The target is gamma-glutamylcyclotransferase from Bdelloidea.

Target sequence: MNTFNYFGYASNLKESLLEERIGNDHPISVNIGRLNDYQFRFNHKQIDGYGRANIVPMKGSYVNGLVYVINEKHKDYLLKTEPGYKIIEVNIELDCDHSIIQAMTFIDETNIQQDFLPSNEYLQTIINGAKDHHFSKDYIDYIISIANNEQGRRSVINLSEAHNIFFYCGLLLKYEAKYESSFY

Starting minibinder sequence: MKPELYITFKKDYEKKTVSVKAEFYDEKGNLESENTVILNEEQKEKIRKLFGYIPNGTFEVLLD

Structure prediction before any mutation:
Amino acid sequence: MNTFNYFGYASNLKESLLEERIGNDHPISVNIGRLNDYQFRFNHKQIDGYGRANIVPMKGSYVNGLVYVINEKHKDYLLKTEPGYKIIEVNIELDCDHSIIQAMTFIDETNIQQDFLPSNEYLQTIINGAKDHHFSKDYIDYIISIANNEQGRRSVINLSEAHNIFFYCGLLLKYEAKYESSFY
Amino acid sequence: MKPELYITFKKDYEKKTVSVKAEFYDEKGNLESENTVILNEEQKEKIRKLFGYIPNGTFEVLLD
């Protein structure tokens, strides 16, 4: 039997939704896993203006989710449920034994500058799926904080704003003054 | 190729820390300099006043 591994981090944390999205069948197995060096965001915009879940590279961050082992015959059906995303292969650390497995997952690389509010129903689906699998309260609170727009909105700042950050944080960075106006 | 400057704020909810990293790449794309600090509480509050929140992500700094 040919199978593939799928890492679900959003609404597919609800197993009943995953089952619908693989043609009303069951995954062969389900395991809790972690995607290291990625951050959870709501920066995939739907046509109705609500935010959908996404992951962005971020060293030191992580995304919790489920690794589903699924019969290969359902792969095309699953792919059709996620229009607007790309497929990547990622390394997942399994919670049970810390082994590393490869799985496919969905990512949107087209809009990294802005988050959008998820619909309440969509957010609750993610939260309920996470609770079903006993994700930590801290992780669930983190997802809620992202949905409530507590994360950065901007991906670009000007040099004056950068200088304020350097000053407030005591951050020393030496480079040629031709890129700064700071030496009045 | 143009020089690039990035500032990354990273929140670690398990360690309860906030770090800020700056990275400068020269015109050839080589990392020319970088530094990272972990913010104390006073620095966190100054950043919160500046942005209205503590960021978690990477900014590209406009050098022009």
């Amino acid at each position: 039997m040919n199978t593939f591994n799928y890492f679900g981090y959003a609404s597919n944390l609800k197993e009943s939704l995953l089952e619908e999205r693989i043609g009303n069948d069951h995954p062969i197995s389900v395991n809790i896993g972690r995607l290291n060096d990625y951050q959870f965001r709501f920066n995939h915009k739907q046509i109705d203006g609500y935010g959908r879940a996404n992951i962005v590279p971020m060293k030191g961050s992580y995304v919790n989710g489920l690794v589903y082992v699924i019969n290969e015959k359902h792969k095309d059906y699953l792919l059709k449920t996620e229009p607007g995303y790309k497929i990547i292969e990622v390394n997942i650390e399994l919670d049970c034994d810390h082994s590393i497995i490869q799985a496919m997952t969905f990512i949107d690389e087209t809009n990294i500058q802005q988050d959008f509010l998820p619909s309440n129903e969509y957010l609750q689906t993610i939260i309920n799926g996470a609770k079903d699998h006993h994700f930590s309260k801290d992780y669930i609170d983190y997802i809620i904080s992202i949905a409530n727009n507590e994360q950065g909105r901007r991906s670009v700042i000007n040099l004056s704003e950068a200088h304020n950050i350097f000053f407030y944080c005591g951050l020393l960075l030496k480079y040629e003054a031709k890129y700064e106006s700071s030496f009045y | 190729m143009k020089p690039e400057l990035y500032i990354t704020f990273k929140k670690d909810y398990e360690k309860k820390t906030v770090s800020v990293k700056a990275e400068f790449y020269d015109e050839k794309g080589n990392l020319e300099s970088e530094n990272t600090v972990i913010l104390n509480e006073e620095q966190k509050e100054k950043i919160r006043k500046l942005f209205g929140y503590i960021p978690n992500g990477t900014f590209e700094v406009l050098l022009d």

Every structure and binding outcome here is a computer prediction, and none is a laboratory measurement.

Does the mutant P3L, V20Y, F59N compromise binding relative to the starting design? Binder P3 rests on target Y179, V20 grazes target I165, C169 and L171, and F59, in the fourth strand, lies against target R154, S155 and I157.

Yes, predicted binding weakens, and the starting design remains the running best. The mutant cannot be placed reliably on the target. Losing the ring at 59 or crowding position 20 might be responsible, but the edits are not tested separately.

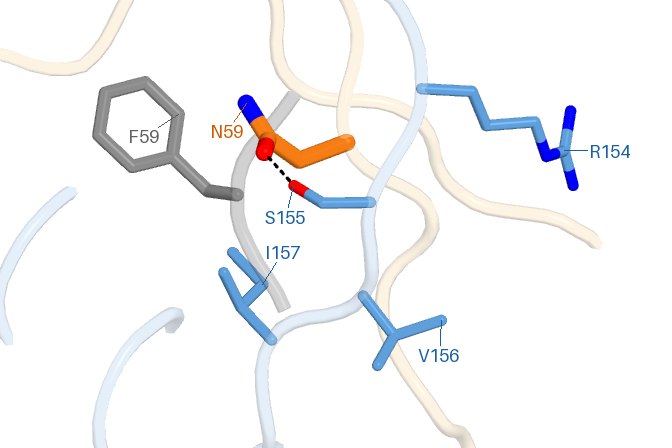
Binder edit F59N beside target R154, S155, V156 and I157, with the old side chain gray, the new one orange and target residues blue. Throughout, dashed lines are the polar contacts of just the one model drawn; the text goes by what most predictions agree on, which may be fewer bonds.

Where does F9Q with F51Y belong: stronger binder, weaker binder, or no change? Binder F9, in the first strand, and F51, in the helix, both press on target I165.

It is predicted to be a much weaker binder and is dropped. No dependable bound structure emerges. Both edits add polar groups around a hydrophobic target side chain, where burying them is probably costly.

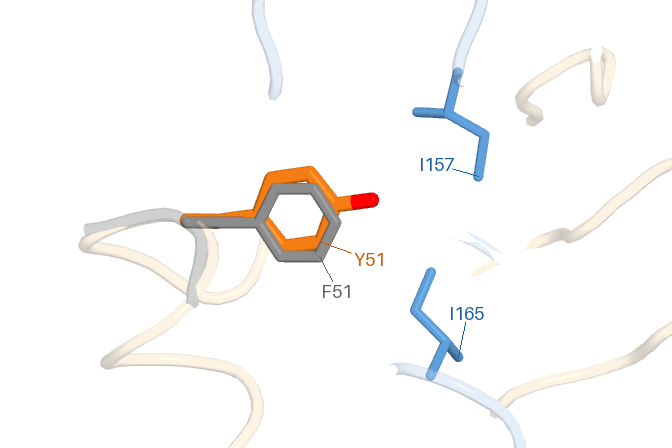
Binder edit F51Y near target I157 and I165, with the mutant laid onto the earlier design's pose.

Would Y53A with G57E likely compromise the binder's hold on the target? Both sit in the loop after the helix, where Y53 only brushes target R153 and G57 has no lasting contact.

Unlikely; the predicted hold tightens greatly, and this mutant becomes the running best. The binder shifts, settling A53 against target K45, G49 and F116. E57 meets target Q114 and R153 and hydrogen-bonds to S155. Elsewhere, binder F9 gains a backbone hydrogen bond to target N149, and binder K11 bonds to target N120 and the P118 backbone. The small alanine may let the loop approach while glutamate reaches polar partners, though neither can be credited alone.

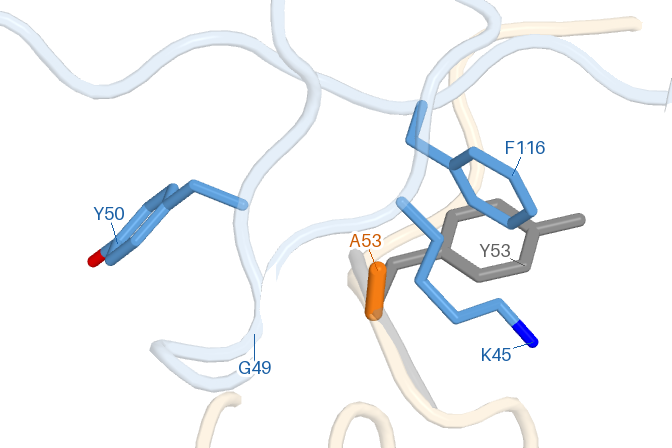
Binder edit Y53A among target K45, G49, Y50 and F116, with the old binder laid onto the new pose.

Would F24Y be a step backward for this binder? F24, in the second strand, leans on target Y179.

No, the prediction is more like standing still, and the edit is not kept. Y24 lies against target Y175 instead, binder R48 reaches target Y50, and binder F59 leaves target I165. Either ring seems to suit this aromatic patch, with no evident benefit from the hydroxyl.

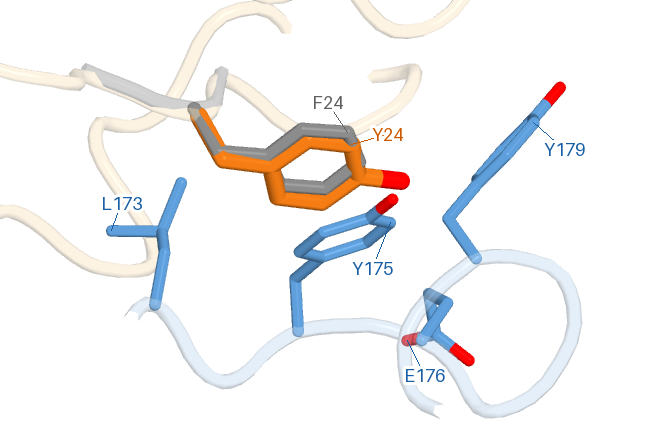
Binder edit F24Y beside target L173, Y175, E176 and Y179.

Is V37K with E57G worth making? Binder V37, in the third strand, touches target L171, while E57 contacts target Q114 and R153 and hydrogen-bonds to S155.

Probably not; binding is predicted to fall sharply, so the running best stands. K37 still touches target L171, but G57 merely skims target N149. Hydrogen bonds from binder F9, K11 and Y13 to target N149, P118 and Q124, respectively, disappear. Removing the side chain at 57 plausibly loosens the wider interface, though this mutant does not isolate it.

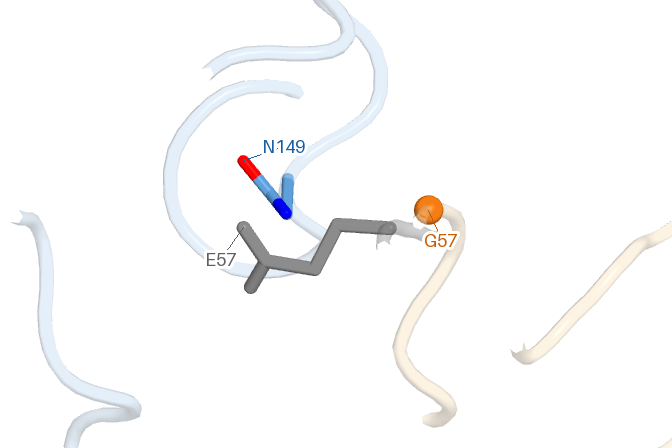
Binder edit E57G near target N149, with the old binder laid onto the new pose.

Could you tell me whether S33Q, T36Y, N56K loses or gains affinity relative to the running best? In the third strand, S33 hydrogen-bonds to the target K174 backbone and T36 grazes target L171. Loop residue N56 nestles against target D115, F116, L117 and N149, bonding to the backbones of D115, I146 and A147.

It loses a great deal of predicted affinity and is discarded. Its position on the target is too uncertain to give contacts. A long, charged lysine probably cannot reproduce asparagine's close hydrogen bonding, although the strand edits may contribute.

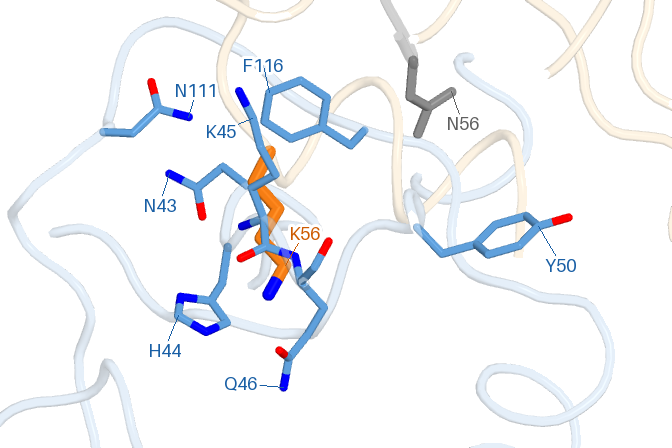
Binder edit N56K with target N43, H44, K45, Q46, Y50 and F116, the mutant laid onto the earlier design's pose.

Does K11P, Y13F, V37K compromise binding relative to the running best? First-strand K11 hydrogen-bonds to target P118 and N120. Loop residue Y13 touches target L123, Q124 and I144 and bonds to Q124 and N148, while binder V37 rests on target L171.

No, it is a predicted improvement, and all three edits carry forward. P11 fits against target L117 and N148, F13 against target L117, P118, N120, L123 and A147, and K37 stays on target L171. Binder K10 gains a hydrogen bond to the target N148 backbone, although binder K16, V18 and I54 give up contacts. Proline and phenylalanine may suit this partly hydrophobic patch better than their more polar predecessors. V37K has now accompanied both a loss and a gain, so its own effect is unclear.

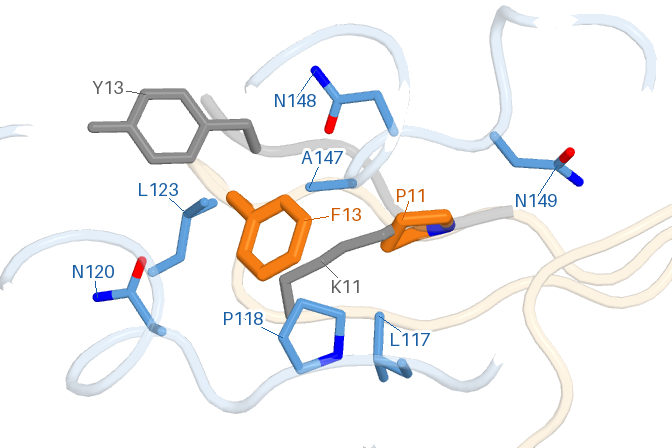
Binder edits Y13F and K11P among target L117, P118, N120, L123, A147 and N148.

Which bin fits Y6F with A53S: stronger binder, weaker binder, or no change? First-strand Y6 lies along target R154, and A53 tucks against target K45, G49, Y50 and F116.

Weaker binder, by a large predicted margin, so neither edit stays. F6 keeps target R154, and S53 keeps target K45, G49 and F116 but not Y50. So small a change in contacts does not explain the size of the loss.

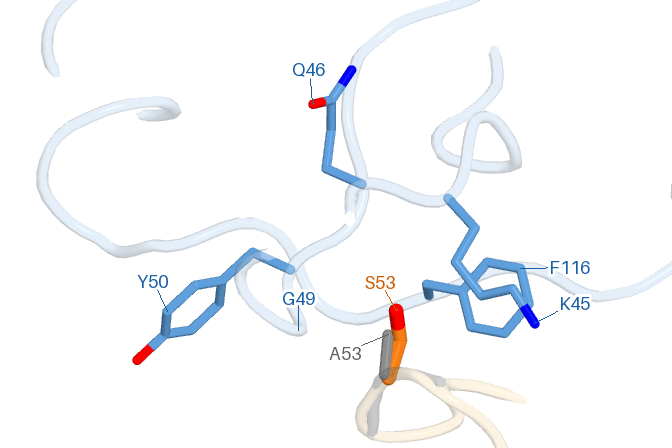
Binder edit A53S among target K45, Q46, G49, Y50 and F116.

Would F9M with E23N likely loosen the binder's hold? F9 covers target I165 and bonds through its backbone to target N149, while second-strand E23 hardly reaches target L173.

Yes, the modelled hold is far weaker, and the mutant is set aside. M9 still meets target I165 but lacks the backbone bond, and N23 has no stable partner. Binder E32 picks up target E176, while binder N56 loses its close fit with target D115. Flexible methionine may brace the strand less well than a ring, but E23N could also matter.

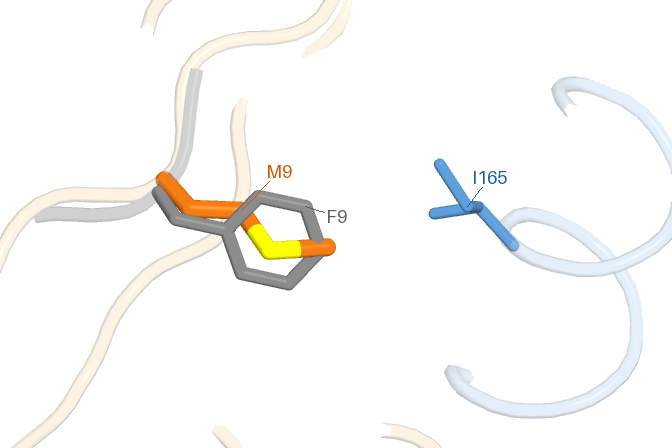
Binder edit F9M beside target I165.

Would I47N with F59V be a step backward? Helix residue I47 sits against target I165 and C169, and binder F59 against target S155, I157 and I165.

Yes, predicted binding worsens greatly, and the running best is unchanged. N47 touches target Y168 instead, and V59 retains only target I157. Binder I7, A22 and Q43 lose contacts with target A162, F166 and C169, respectively, while binder E41 and R48 gain others. Together the edits probably strip too much hydrophobic cover from the target helix around I165.

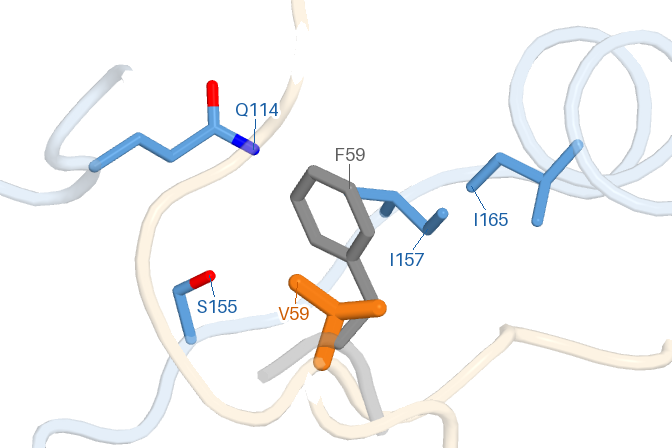
Binder edit F59V beside target Q114, S155, I157 and I165.

What about P11L, S33R, N56D: is it worth it? Binder P11 contacts target L117 and N148, and binder S33 skims target L173, K174 and Y175. Binder N56 lies along target D115, F116 and L117, hydrogen-bonding to the D115 and A147 backbones.

Probably not; a steep fall in binding is predicted, and nothing is kept. The mutant finds no trustworthy placement. Aspartate lacks the amide that lets asparagine donate a hydrogen bond to a backbone carbonyl. A need for that amide would also fit the N56K mutant, although both include other edits.

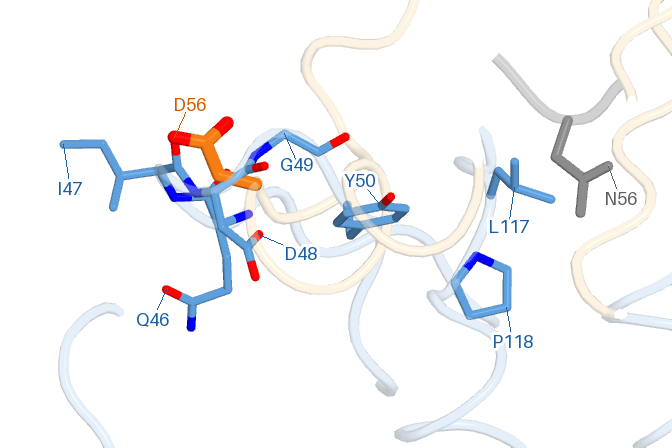
Binder edit N56D with target Q46, D48, Y50, L117 and P118, the mutant laid onto the earlier design's pose.

Can you say whether Y6D, P11Y, F13Q loses or gains affinity? Binder Y6 touches target R154, P11 touches target L117 and N148, and F13 spans target L117, P118, N120, L123 and A147.

It loses predicted affinity and is not adopted. Binder D6 and E4 form salt bridges with target R154, but Y11 keeps only target L117, and Q13 makes just glancing contacts. Binder K10 and R48 also lose hydrogen bonds. The new charge pairs and other added contacts apparently cannot offset the looser fit around positions 11 and 13.

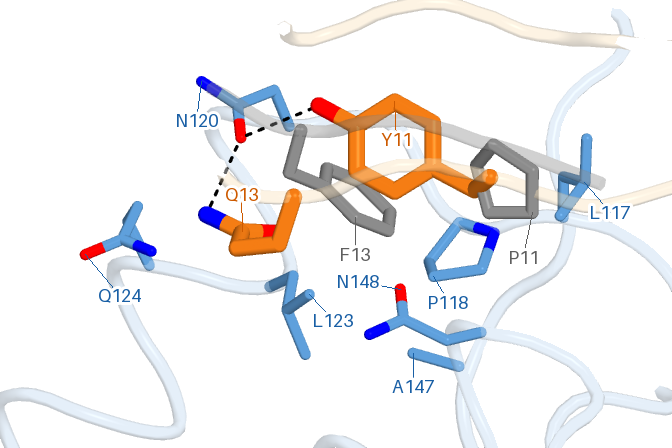
Binder edits F13Q and P11Y among target L117, P118, N120, L123, Q124, A147 and N148.

Does L50W, G52S, L62F compromise binding? Helix residue L50 lightly touches target E161, N164 and I165, and loop residue G52 brushes target K45, Q46 and G49. Near the binder's end, L62 rests on target V156 and pairs backbones with target I157.

Yes, severely in the prediction, so the running best stays. With no credible bound arrangement, the cause is uncertain. Every edit adds bulk, and replacing glycine may also restrict the loop's shape.

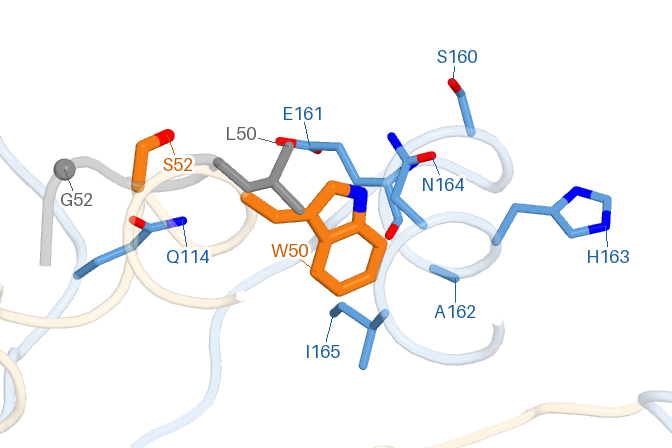
Binder edits L50W and G52S with target Q114, E161, N164 and I165, the mutant laid onto the earlier design's pose.

How should E57H be sorted: stronger binder, weaker binder, or no change? Loop residue E57 lies against target Q114 and R153 and hydrogen-bonds to S155.

Stronger binder, according to the prediction, and it becomes the running best. H57 preserves those contacts and adds a hydrogen bond to the target D115 backbone, while binder F51 reaches target I157. As the only edit, it earns the credit. Negative charge appears unnecessary here, and histidine's ability to donate as well as accept hydrogen bonds may explain the gain.

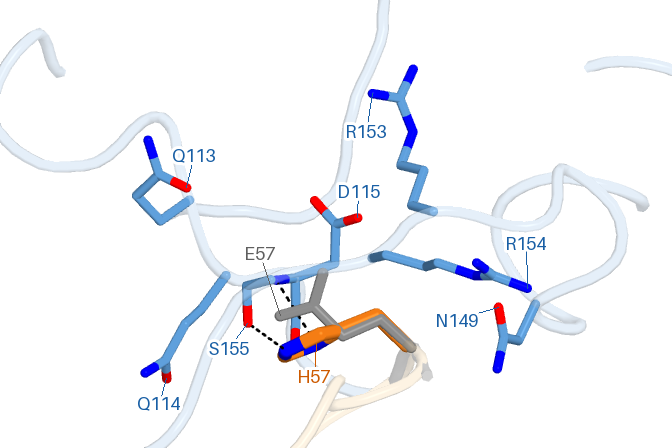
Binder edit E57H among target Q114, D115, N149, R153 and S155.

Would E32V, K37E, A53I likely compromise the hold on the target? In the third strand, E32 has no persistent contact and K37 touches target L171. Binder A53 fits against target G49, Y50 and F116.

Yes, the hold is expected to weaken greatly, and the edits are dropped. E37 still touches target L171, but neither V32 nor I53 finds a steady partner. The binder moves, and its F9, K10 and P11 lose contacts with target N149, N148 and L117, respectively. Branched isoleucine may not fit where alanine does, though the charge changes could contribute.

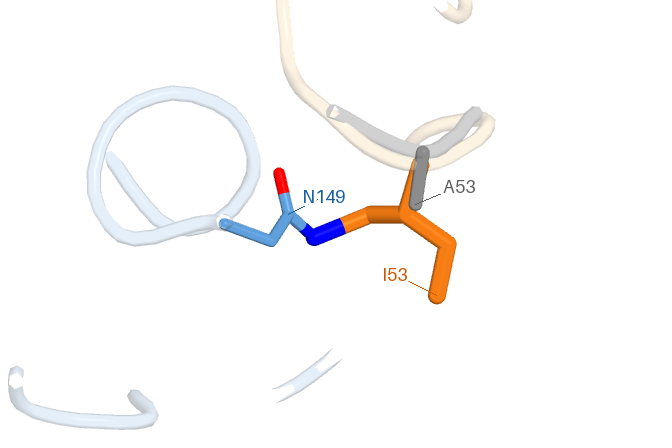
Binder edit A53I with target N149, the old binder laid onto the new pose.

Would F13E with K37V set this binder back? F13 sits among target L117, P118, N120, L123, A147 and N148, and K37 lies on target L171.

Yes, computed binding is far worse, and the mutant is rejected. V37 keeps target L171, but the binder repositions, with E13 hydrogen-bonding to target N64 and S136. Binder E14 comes near the like-charged target D95, and binder Y6 and F9 lose their bonds to target R154 and N149. Since earlier running bests tolerate valine at 37, the likelier cause is a charge replacing the ring at 13.

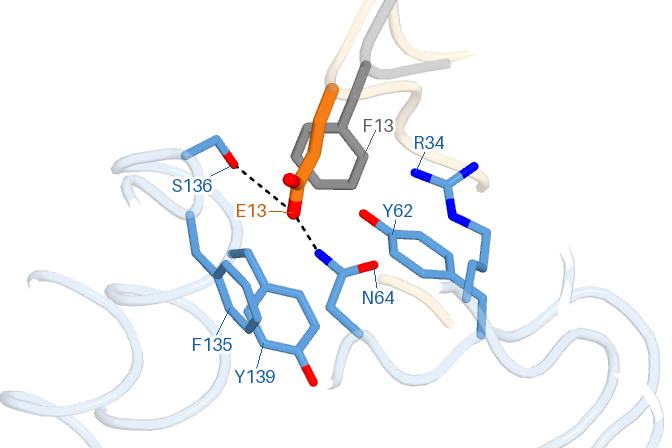
Binder edit F13E with target R34, Y62, N64, F135, S136 and Y139, the old binder laid onto the new pose.

Which design is best overall? It is the E57H mutant, which differs from the start by K11P, Y13F, V37K, Y53A and G57H and is predicted to bind far better.

Final sequence: MKPELYITFKPDFEKKTVSVKAEFYDEKGNLESENTKILNEEQKEKIRKLFGAIPNHTFEVLLD

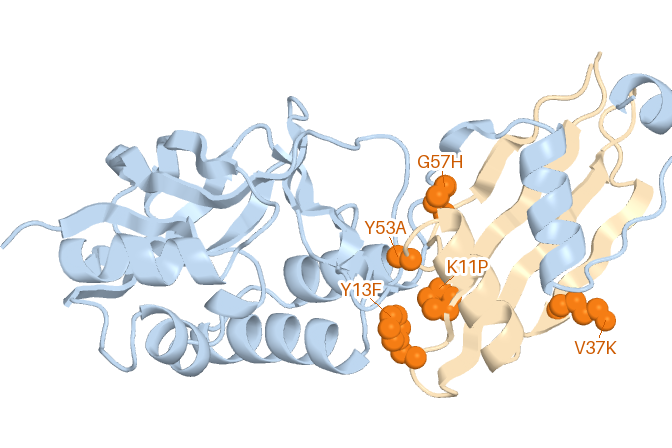
The whole final complex, with the target pale blue, the binder pale orange and side chains that differ from the start as orange spheres.

What does this target want from a binder? The predictions favor hydrophobic cover over target I157, A162, I165, F166 and C169, supplied by binder L5, I7, F9, I47, F51, F59 and V61. Alongside it, the backbones of binder T58, E60 and L62 pair with the target stretch from R153 to I157.

Around target Q114 to L123, they favor proline at binder position 11, a nonpolar ring at 13, a small alanine at 53, an asparagine amide at 56 and a hydrogen-bonding histidine at 57. Only the histidine's benefit is shown in isolation, and the rest are inferred from combined edits. Position 24 accepts phenylalanine or tyrosine, and every residue tried at 37 reaches target L171.

The predictions argue against removing the binder's rings at 9, 13 or 59, making 47 polar, enlarging 53, charging 56 or returning 57 to glycine. A new salt bridge is not expected to make up for losing a close hydrophobic fit.